User: The target is an antibiotic biosynthesis monooxygenase from Bacteroidota: MFAAVYSFKVKEGRDDEFIKAWRELTQFIYSFEGSLGSRLHHEGNGTYLAYAQWPNEEVYDKAGDNLPDEADEWRTLMRDACISITTLHKLELIDDLLKDKPSKKADQ

The starting binder is this nanobody: QVQLQESGGGLVQAGGSLRLSCAASGNPYHLGYMGWYRQAPGKEREFVAAITRSGRTNYADSVKGRFTISRDNAKNTVYLQMNSLKPEDTAVYYCASDRWDYWGQGTQVTVSS

The two are predicted to dock like this:
């Protein structure tokens, strides 16, 4: 299992717009591009981190072309809300000792 | 590593045209969604235009009808044709890929009245 960690520096006053656009785009990526899902974390001072899971790096590298037109609008809004977006880490899962997973029903 | 190189900027009179290019080199063969952003002095970077791998386009309202984004997948290059340029279009123009850590160094566009 492969994971990517992103950092988002959000423009002042645009946090709610960013979070909504990130959520909408992430749901499309999950549904259409083979992602295993993602978690968004607030680090503070307009900085957010996302941990995104994929079956492997090949699926991650090939992603992008299967999204419907609506996803492009959310991607644009998300990027415009940010000062910068950075890929911090590309990770291979070695061992998984998490006890519980959040229910997908709660996110739908 | 992927590198993005913008070119085609310069000085132009209002009403004129410029064509920007963004050439990609490096490891990944597919760049997917590509976009152009701009930053004027003292302002935040703003969205200009984007294009998907399949060629679907999206534009900021301020440039719609004047700017056209296109791509040549064989050359890993994205273009921005800018027509009917206005002084308000003066900015450094940046190219970006759907791999968000891939930004160009920018190319200056200056539109004089």
């Amino acid at each position: 299992m492969f994971a990517a960690v992103y950092s988002f520096k959000v423009k002042e006053g645009r946090d709610d717009e960013f979070i909504k656009a990130w959520r909408e785009l992430t749901q499309f990526i999950y549904s259409f591009e083979g992602s295993l899902g993602s978690r968004l974390h607030h680090e503070g001072n307009g900085t957010y981190l996302a941990y995104a899971q994929w079956p492997n790096e090949e699926v991650y590298d090939k992603a992008g072309d299967n999204l419907p037109d609506e996803a492009d609008e959310w991607r644009t809004l998300m990027r415009d809300a940010c000062i910068s977006i950075t890929t911090l880490h590309k990770l291979e899962l070695i061992d998984d000792l998490l006890k519980d997973k959040p229910s997908k029903k709660a996110d739908q | 590593q992927v590198q993005l190189q913008e070119s085609g900027g310069g000085l132009v009179q209002a009403g004129g045209s410029l064509r920007l290019s963004c050439a990609a080199s490096g490891n990944p063969y597919h760049l997917g969604y590509m976009g152009w952003y701009r930053q004027a002095p003292g302002k935040e970077r703003e969205f200009v235009a984007a294009i998907t791998r399949s060629g679907r386009t999206n534009y900021a309202d301020s440039v719609k009808g004047r700017f056209t984004i296109s791509r040549d997948n064989a050359k890993n290059t994205v273009y921005l044709q800018m027509n009917s340029l206005k002084p308000e279009d003066t900015a450094v123009y940046y190219c970006a890929s759907d791999r968000w850590d891939y930004w160009g160094q920018g190319t200056q566009v200056t539109v004089s009245s």

Where do they meet?

Model: Mostly along the target's helices, where acidic D61, D65, D69 and D72 precede basic R75 and R79. Numbering is sequential along each chain, not an antibody scheme. The nanobody's R53 and R56 form salt bridges to the acidic stretch, while its W100 rests against target Y6, M78, R79 and I85. All structures and binding effects here are computed, not measured.

User: What does Y33L do in CDR1?

Model: It is predicted to be deleterious. The tyrosine lies against target D72 and R75 and hydrogen bonds to T76, whereas the leucine candidate cannot be placed reliably. The ring, the hydroxyl or both probably matter.

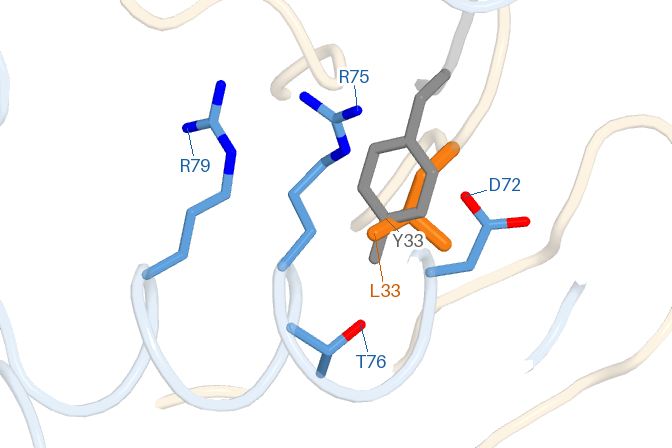
Y33L near target D72, R75, T76 and R79, with the old side chain gray, the new one orange and target residues blue. In every panel, a dashed line is a polar contact in that particular model; the discussion ignores those that don't recur across predictions.

User: And G32S+N58I?

Model: This candidate is a better predicted binder and becomes the parent sequence. Both original residues only graze the target. Now S32 in CDR1 hydrogen bonds to the backbone of target G64, and I58 in CDR2 packs against target E73 and T76. Binder D98 also gains a backbone bond to target R75, although binder R99 lets go of target D61. Either mutation could account for the gain.

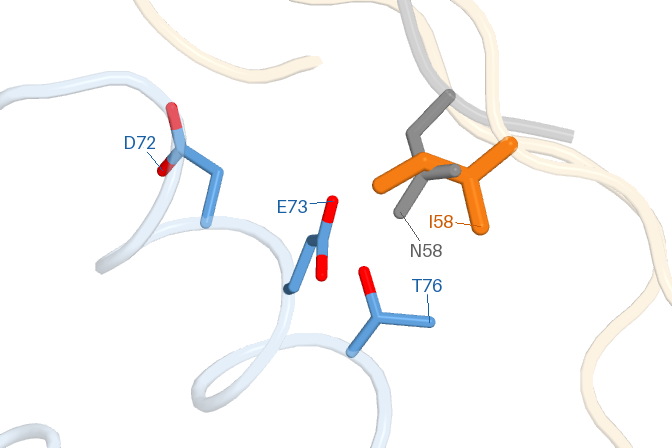
N58I beside target D72, E73 and T76.

User: How about D101N in CDR3?

Model: Predicted binding is reduced. The aspartate touches and hydrogen bonds to target T87, while asparagine merely brushes I85 and T87. Their sizes are similar, so this strand may prefer a carboxylate as its bonding partner.

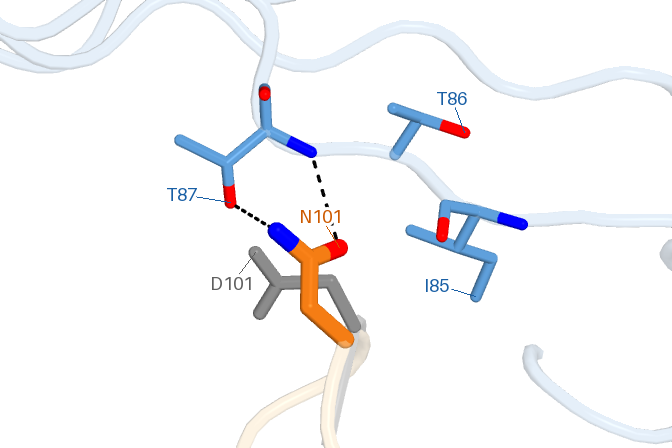
D101N beside target I85, T86 and T87.

User: What happens with T52S+I58E+D98N?

Model: It is a far poorer predicted binder, without a dependable pose. In the parent sequence, T52 contacts target D72, I58 contacts target E73 and T76, and D98 makes backbone bonds to target R75 and R79. Glutamate near the target's acids could be repelled, but the three effects cannot be separated.

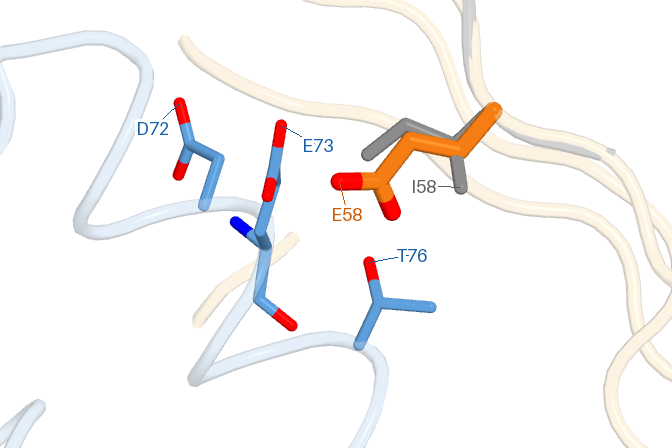
I58E laid onto the parent pose, near target D72, E73 and T76.

User: And D98L alone?

Model: That is predicted to be severely damaging, and the nanobody's placement becomes uncertain. The aspartate rests against target R75, besides its backbone bonds to R75 and R79. Its charge may suit those arginines or help shape CDR3 in a way leucine cannot.

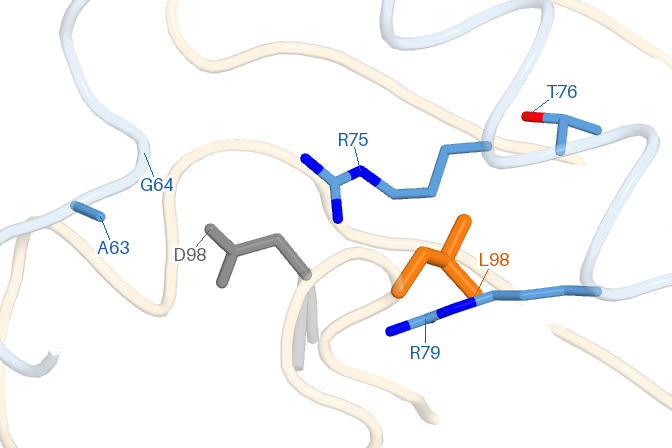
D98L laid onto the parent pose, near target A63, G64, R75, T76 and R79.

User: What about H30G in CDR1?

Model: It is predicted to be neutral, so the parent sequence stays. Histidine's hydrogen bond to the target D61 backbone disappears, and glycine only skims target A63. Binder I58 loses target T76, but binder R99 picks up the D61 backbone and W100 reaches target F8, which may compensate.

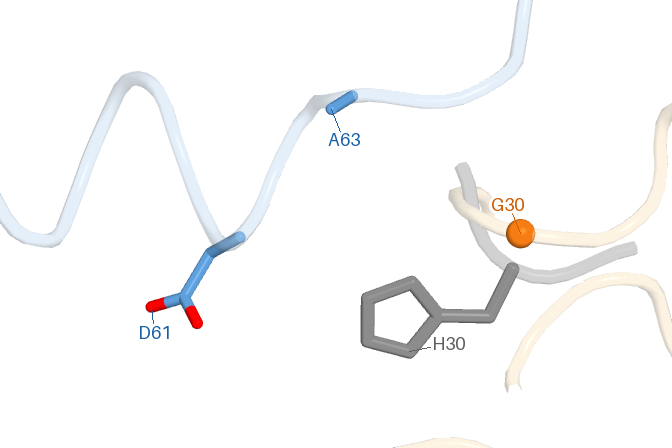
H30G beside target D61 and A63.

User: How does Y29F+R99N fare?

Model: It is a poorer predicted binder. Phenylalanine keeps tyrosine's contact with target K62 and adds D61. However, R99's hydrogen bonds to the target backbone at Y60 and A63 vanish, plausibly because asparagine is too short, and binder H30 loses its bond to D61. Either mutation may contribute.

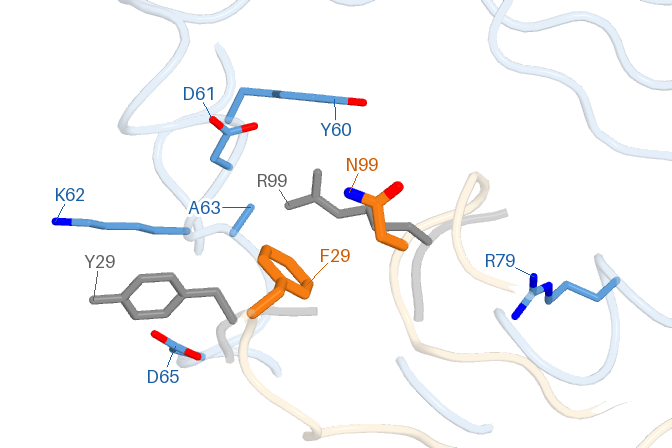
Y29F+R99N with target Y60, D61, K62, A63, D65 and R79.

User: What does Y33E give?

Model: Predicted binding is reduced. Glutamate still touches target R75 and forms a salt bridge with R79, but gives up tyrosine's contacts with D72 and T76. Together with the leucine result, this suggests that neither charge nor hydrophobicity alone replaces tyrosine here.

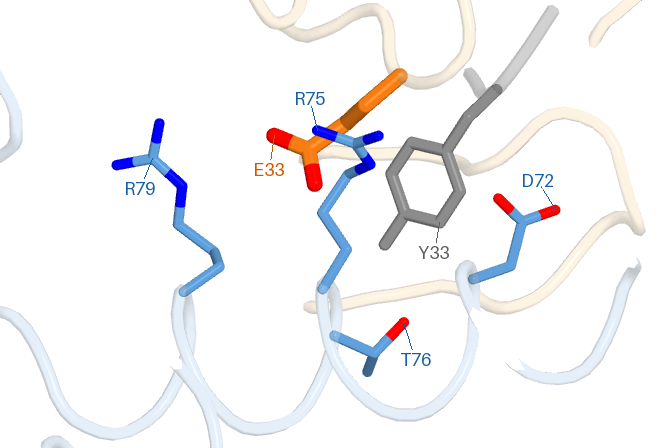
Y33E among target D72, R75, T76 and R79.

User: And R56E+S97Q+R99I?

Model: The combination is predicted to be strongly deleterious, and no trustworthy pose emerges. R56E reverses a charge that pairs with target E73, S97Q enlarges a residue with a backbone bond to target R79, and R99I removes the arginine bonded to target Y60 and A63. Repulsion, crowding and lost bonds are all possible causes.

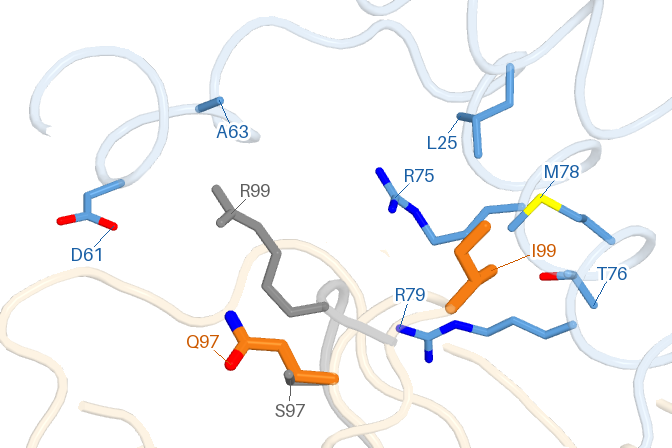
S97Q+R99I laid onto the parent pose, near target D61, A63, R75 and R79.

User: What about S54N in CDR2?

Model: Predicted binding is essentially unchanged, and the mutation is not kept. Serine hydrogen bonds to target D69, whereas asparagine finds no consistent partner. Among other shifts, binder R56 gains a salt bridge to D69, perhaps offsetting the loss.

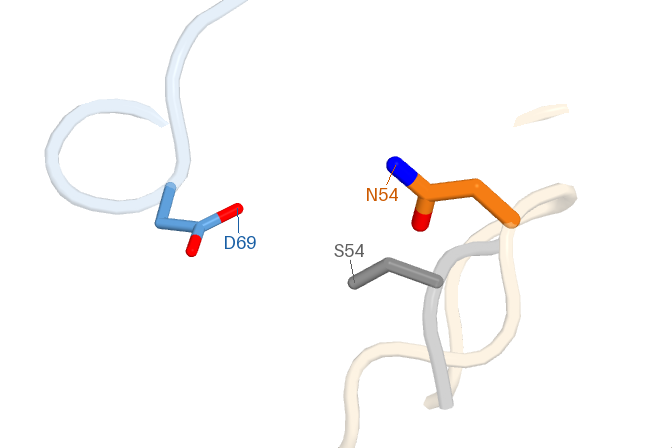
S54N beside target D69.

User: How does S32I+T52D turn out?

Model: Predicted binding is sharply reduced, with no reliable placement. Isoleucine lacks the hydroxyl that serine offers the target G64 backbone, and aspartate puts a negative charge where threonine meets target D72. Either could be responsible.

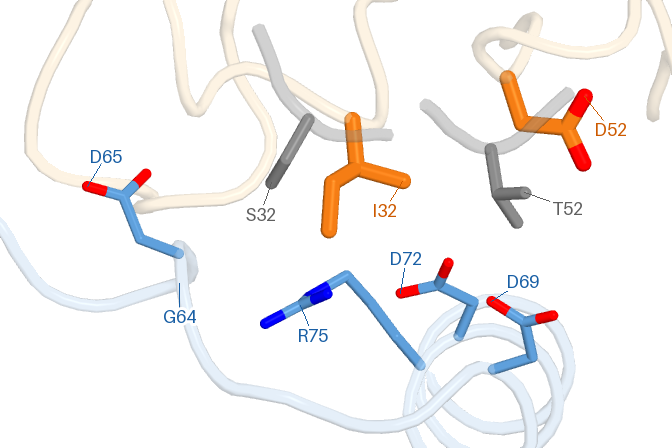
S32I+T52D with target G64, D65, D69, D72 and R75.

User: And T52R+S54K+A96Q?

Model: This is predicted to be advantageous and becomes the parent sequence. Where threonine simply touches target D72, R52 forms a salt bridge with it, lies against L67 and hydrogen bonds to the L67 and P68 backbones. K54 trades serine's bond to target D69 for a glancing contact with D65, and position 96 stays marginal to target R79. Binder N27 and H30 also gain bonds to target D61. Arginine looks the likeliest contributor on this acidic surface, though it is not isolated.

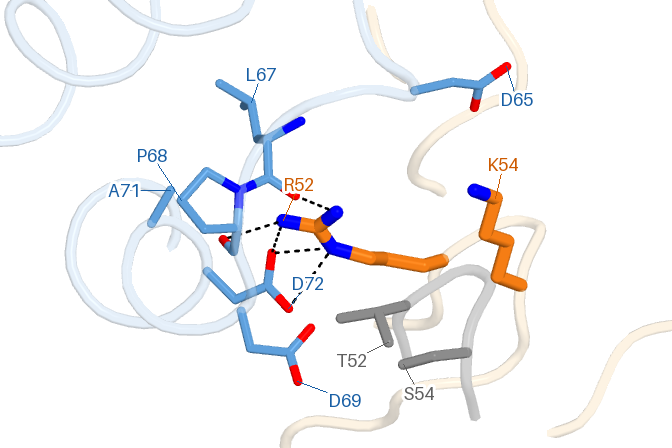
T52R+S54K with target D65, L67, P68, D69 and D72.

User: What follows from H30N+R52A?

Model: The candidate is a much poorer predicted binder and has no convincing pose. Alanine cannot reproduce arginine's bonds to target L67, P68 and D72, and asparagine may disturb histidine's bonds to target D61. Since H30G is tolerated in an earlier parent, R52A is the stronger suspect.

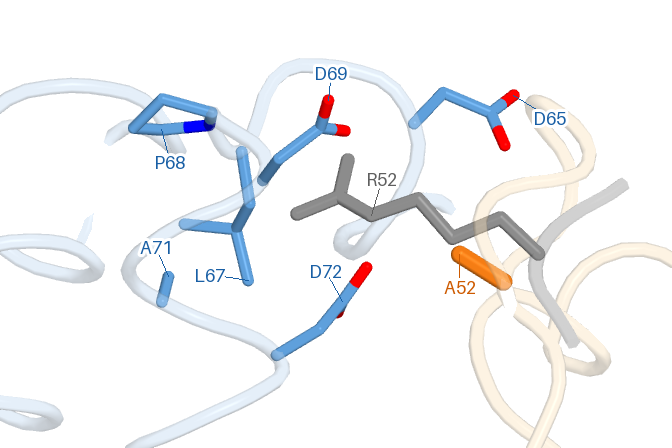
R52A near target D65, L67, P68, D69 and D72.

User: What about Q96A, restoring the original CDR3 residue?

Model: Predicted binding is improved, making this the parent sequence. Neither side chain does more than brush target R79, but with alanine, binder S97 and W100 gain backbone bonds to it, and binder R45 no longer sits close to its like charge. A small residue probably lets the loop settle better. A successful combination can thus carry an unfavorable mutation.

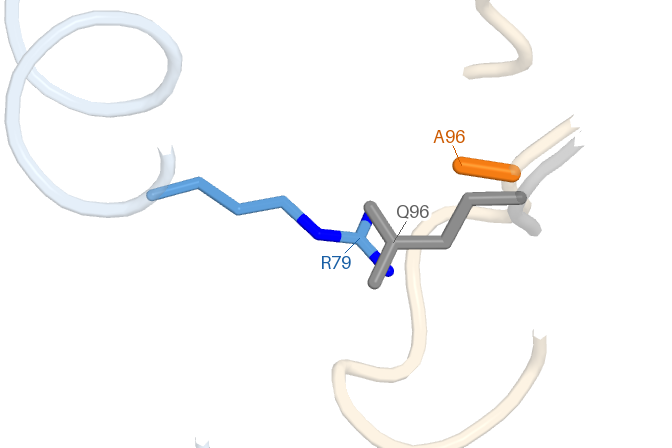
Q96A beside target R79.

User: How about Y29F+R52S?

Model: It is predicted to be highly damaging. Serine hardly reaches target D72, losing arginine's salt bridges to D69 and D72 and its bond to the L67 backbone. F29 makes only faint contact with target K62, and binder W100 loses target L25.

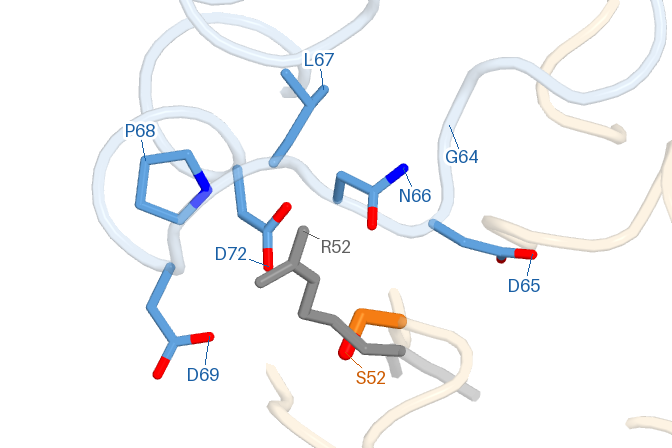
R52S near target D65, L67, P68, D69 and D72.

User: And Y29F by itself?

Model: It is a poorer predicted binder, so the parent sequence stands. Both rings lie against target K62, and the contacts do not explain the drop. It is smaller than with Y29F+R52S, which suggests that losing R52 carries its own cost.

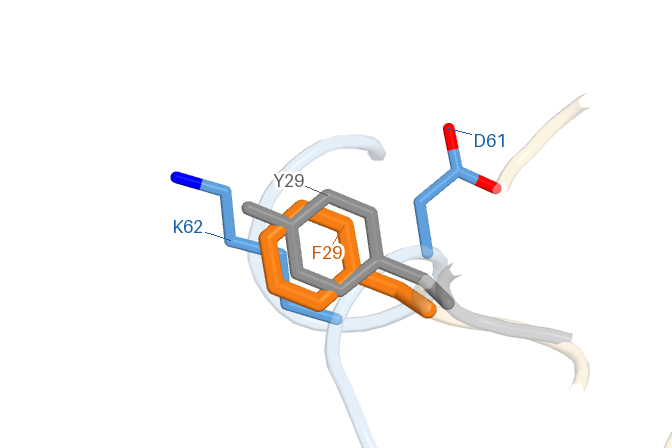
Y29F beside target D61 and K62.

User: Which design is best overall?

Model: The one carrying G32S+T52R+S54K+N58I. It is a far better predicted binder than the start, with moderate confidence in its modelled interface.

Its sequence is: QVQLQESGGGLVQAGGSLRLSCAASGNPYHLSYMGWYRQAPGKEREFVAAIRRKGRTIYADSVKGRFTISRDNAKNTVYLQMNSLKPEDTAVYYCASDRWDYWGQGTQVTVSS

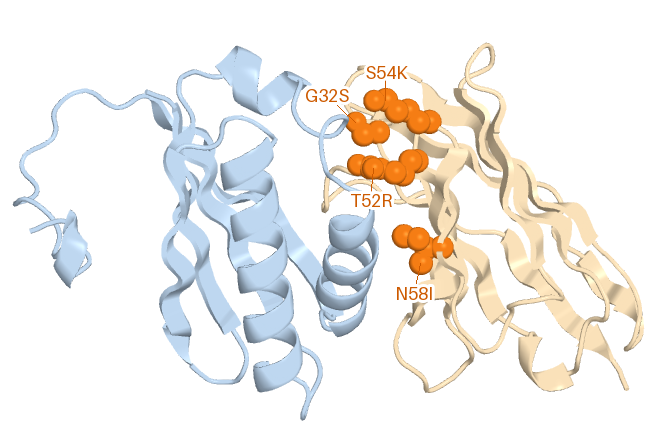
The whole complex, with the target pale blue, the binder pale orange and the G32S+T52R+S54K+N58I side chains as orange spheres.

User: What does this target want from a binder?

Model: The predictions favor long, positive CDR2 side chains against target D65, D69, D72 and E73. Binder R52 has the best support, with R53 and R56 supplying further salt bridges and I58 packing alongside. In CDR1, they favor tyrosines at 29 and 33, and probably a small hydrogen bond donor at 32.

In CDR3, they favor a small residue at 96, aspartate at 98 near target R75, and aspartate at 101 against target T87. Binder R99 reaches the target backbone, and W100 covers a largely hydrophobic patch, although no mutation tests the tryptophan. Positions 30 and 54 appear more forgiving.

The predictions argue against shortening R52 or replacing those tyrosines and aspartates. Acids at binder positions 52, 56 and 58 also look unfavorable, though each appears only alongside other mutations.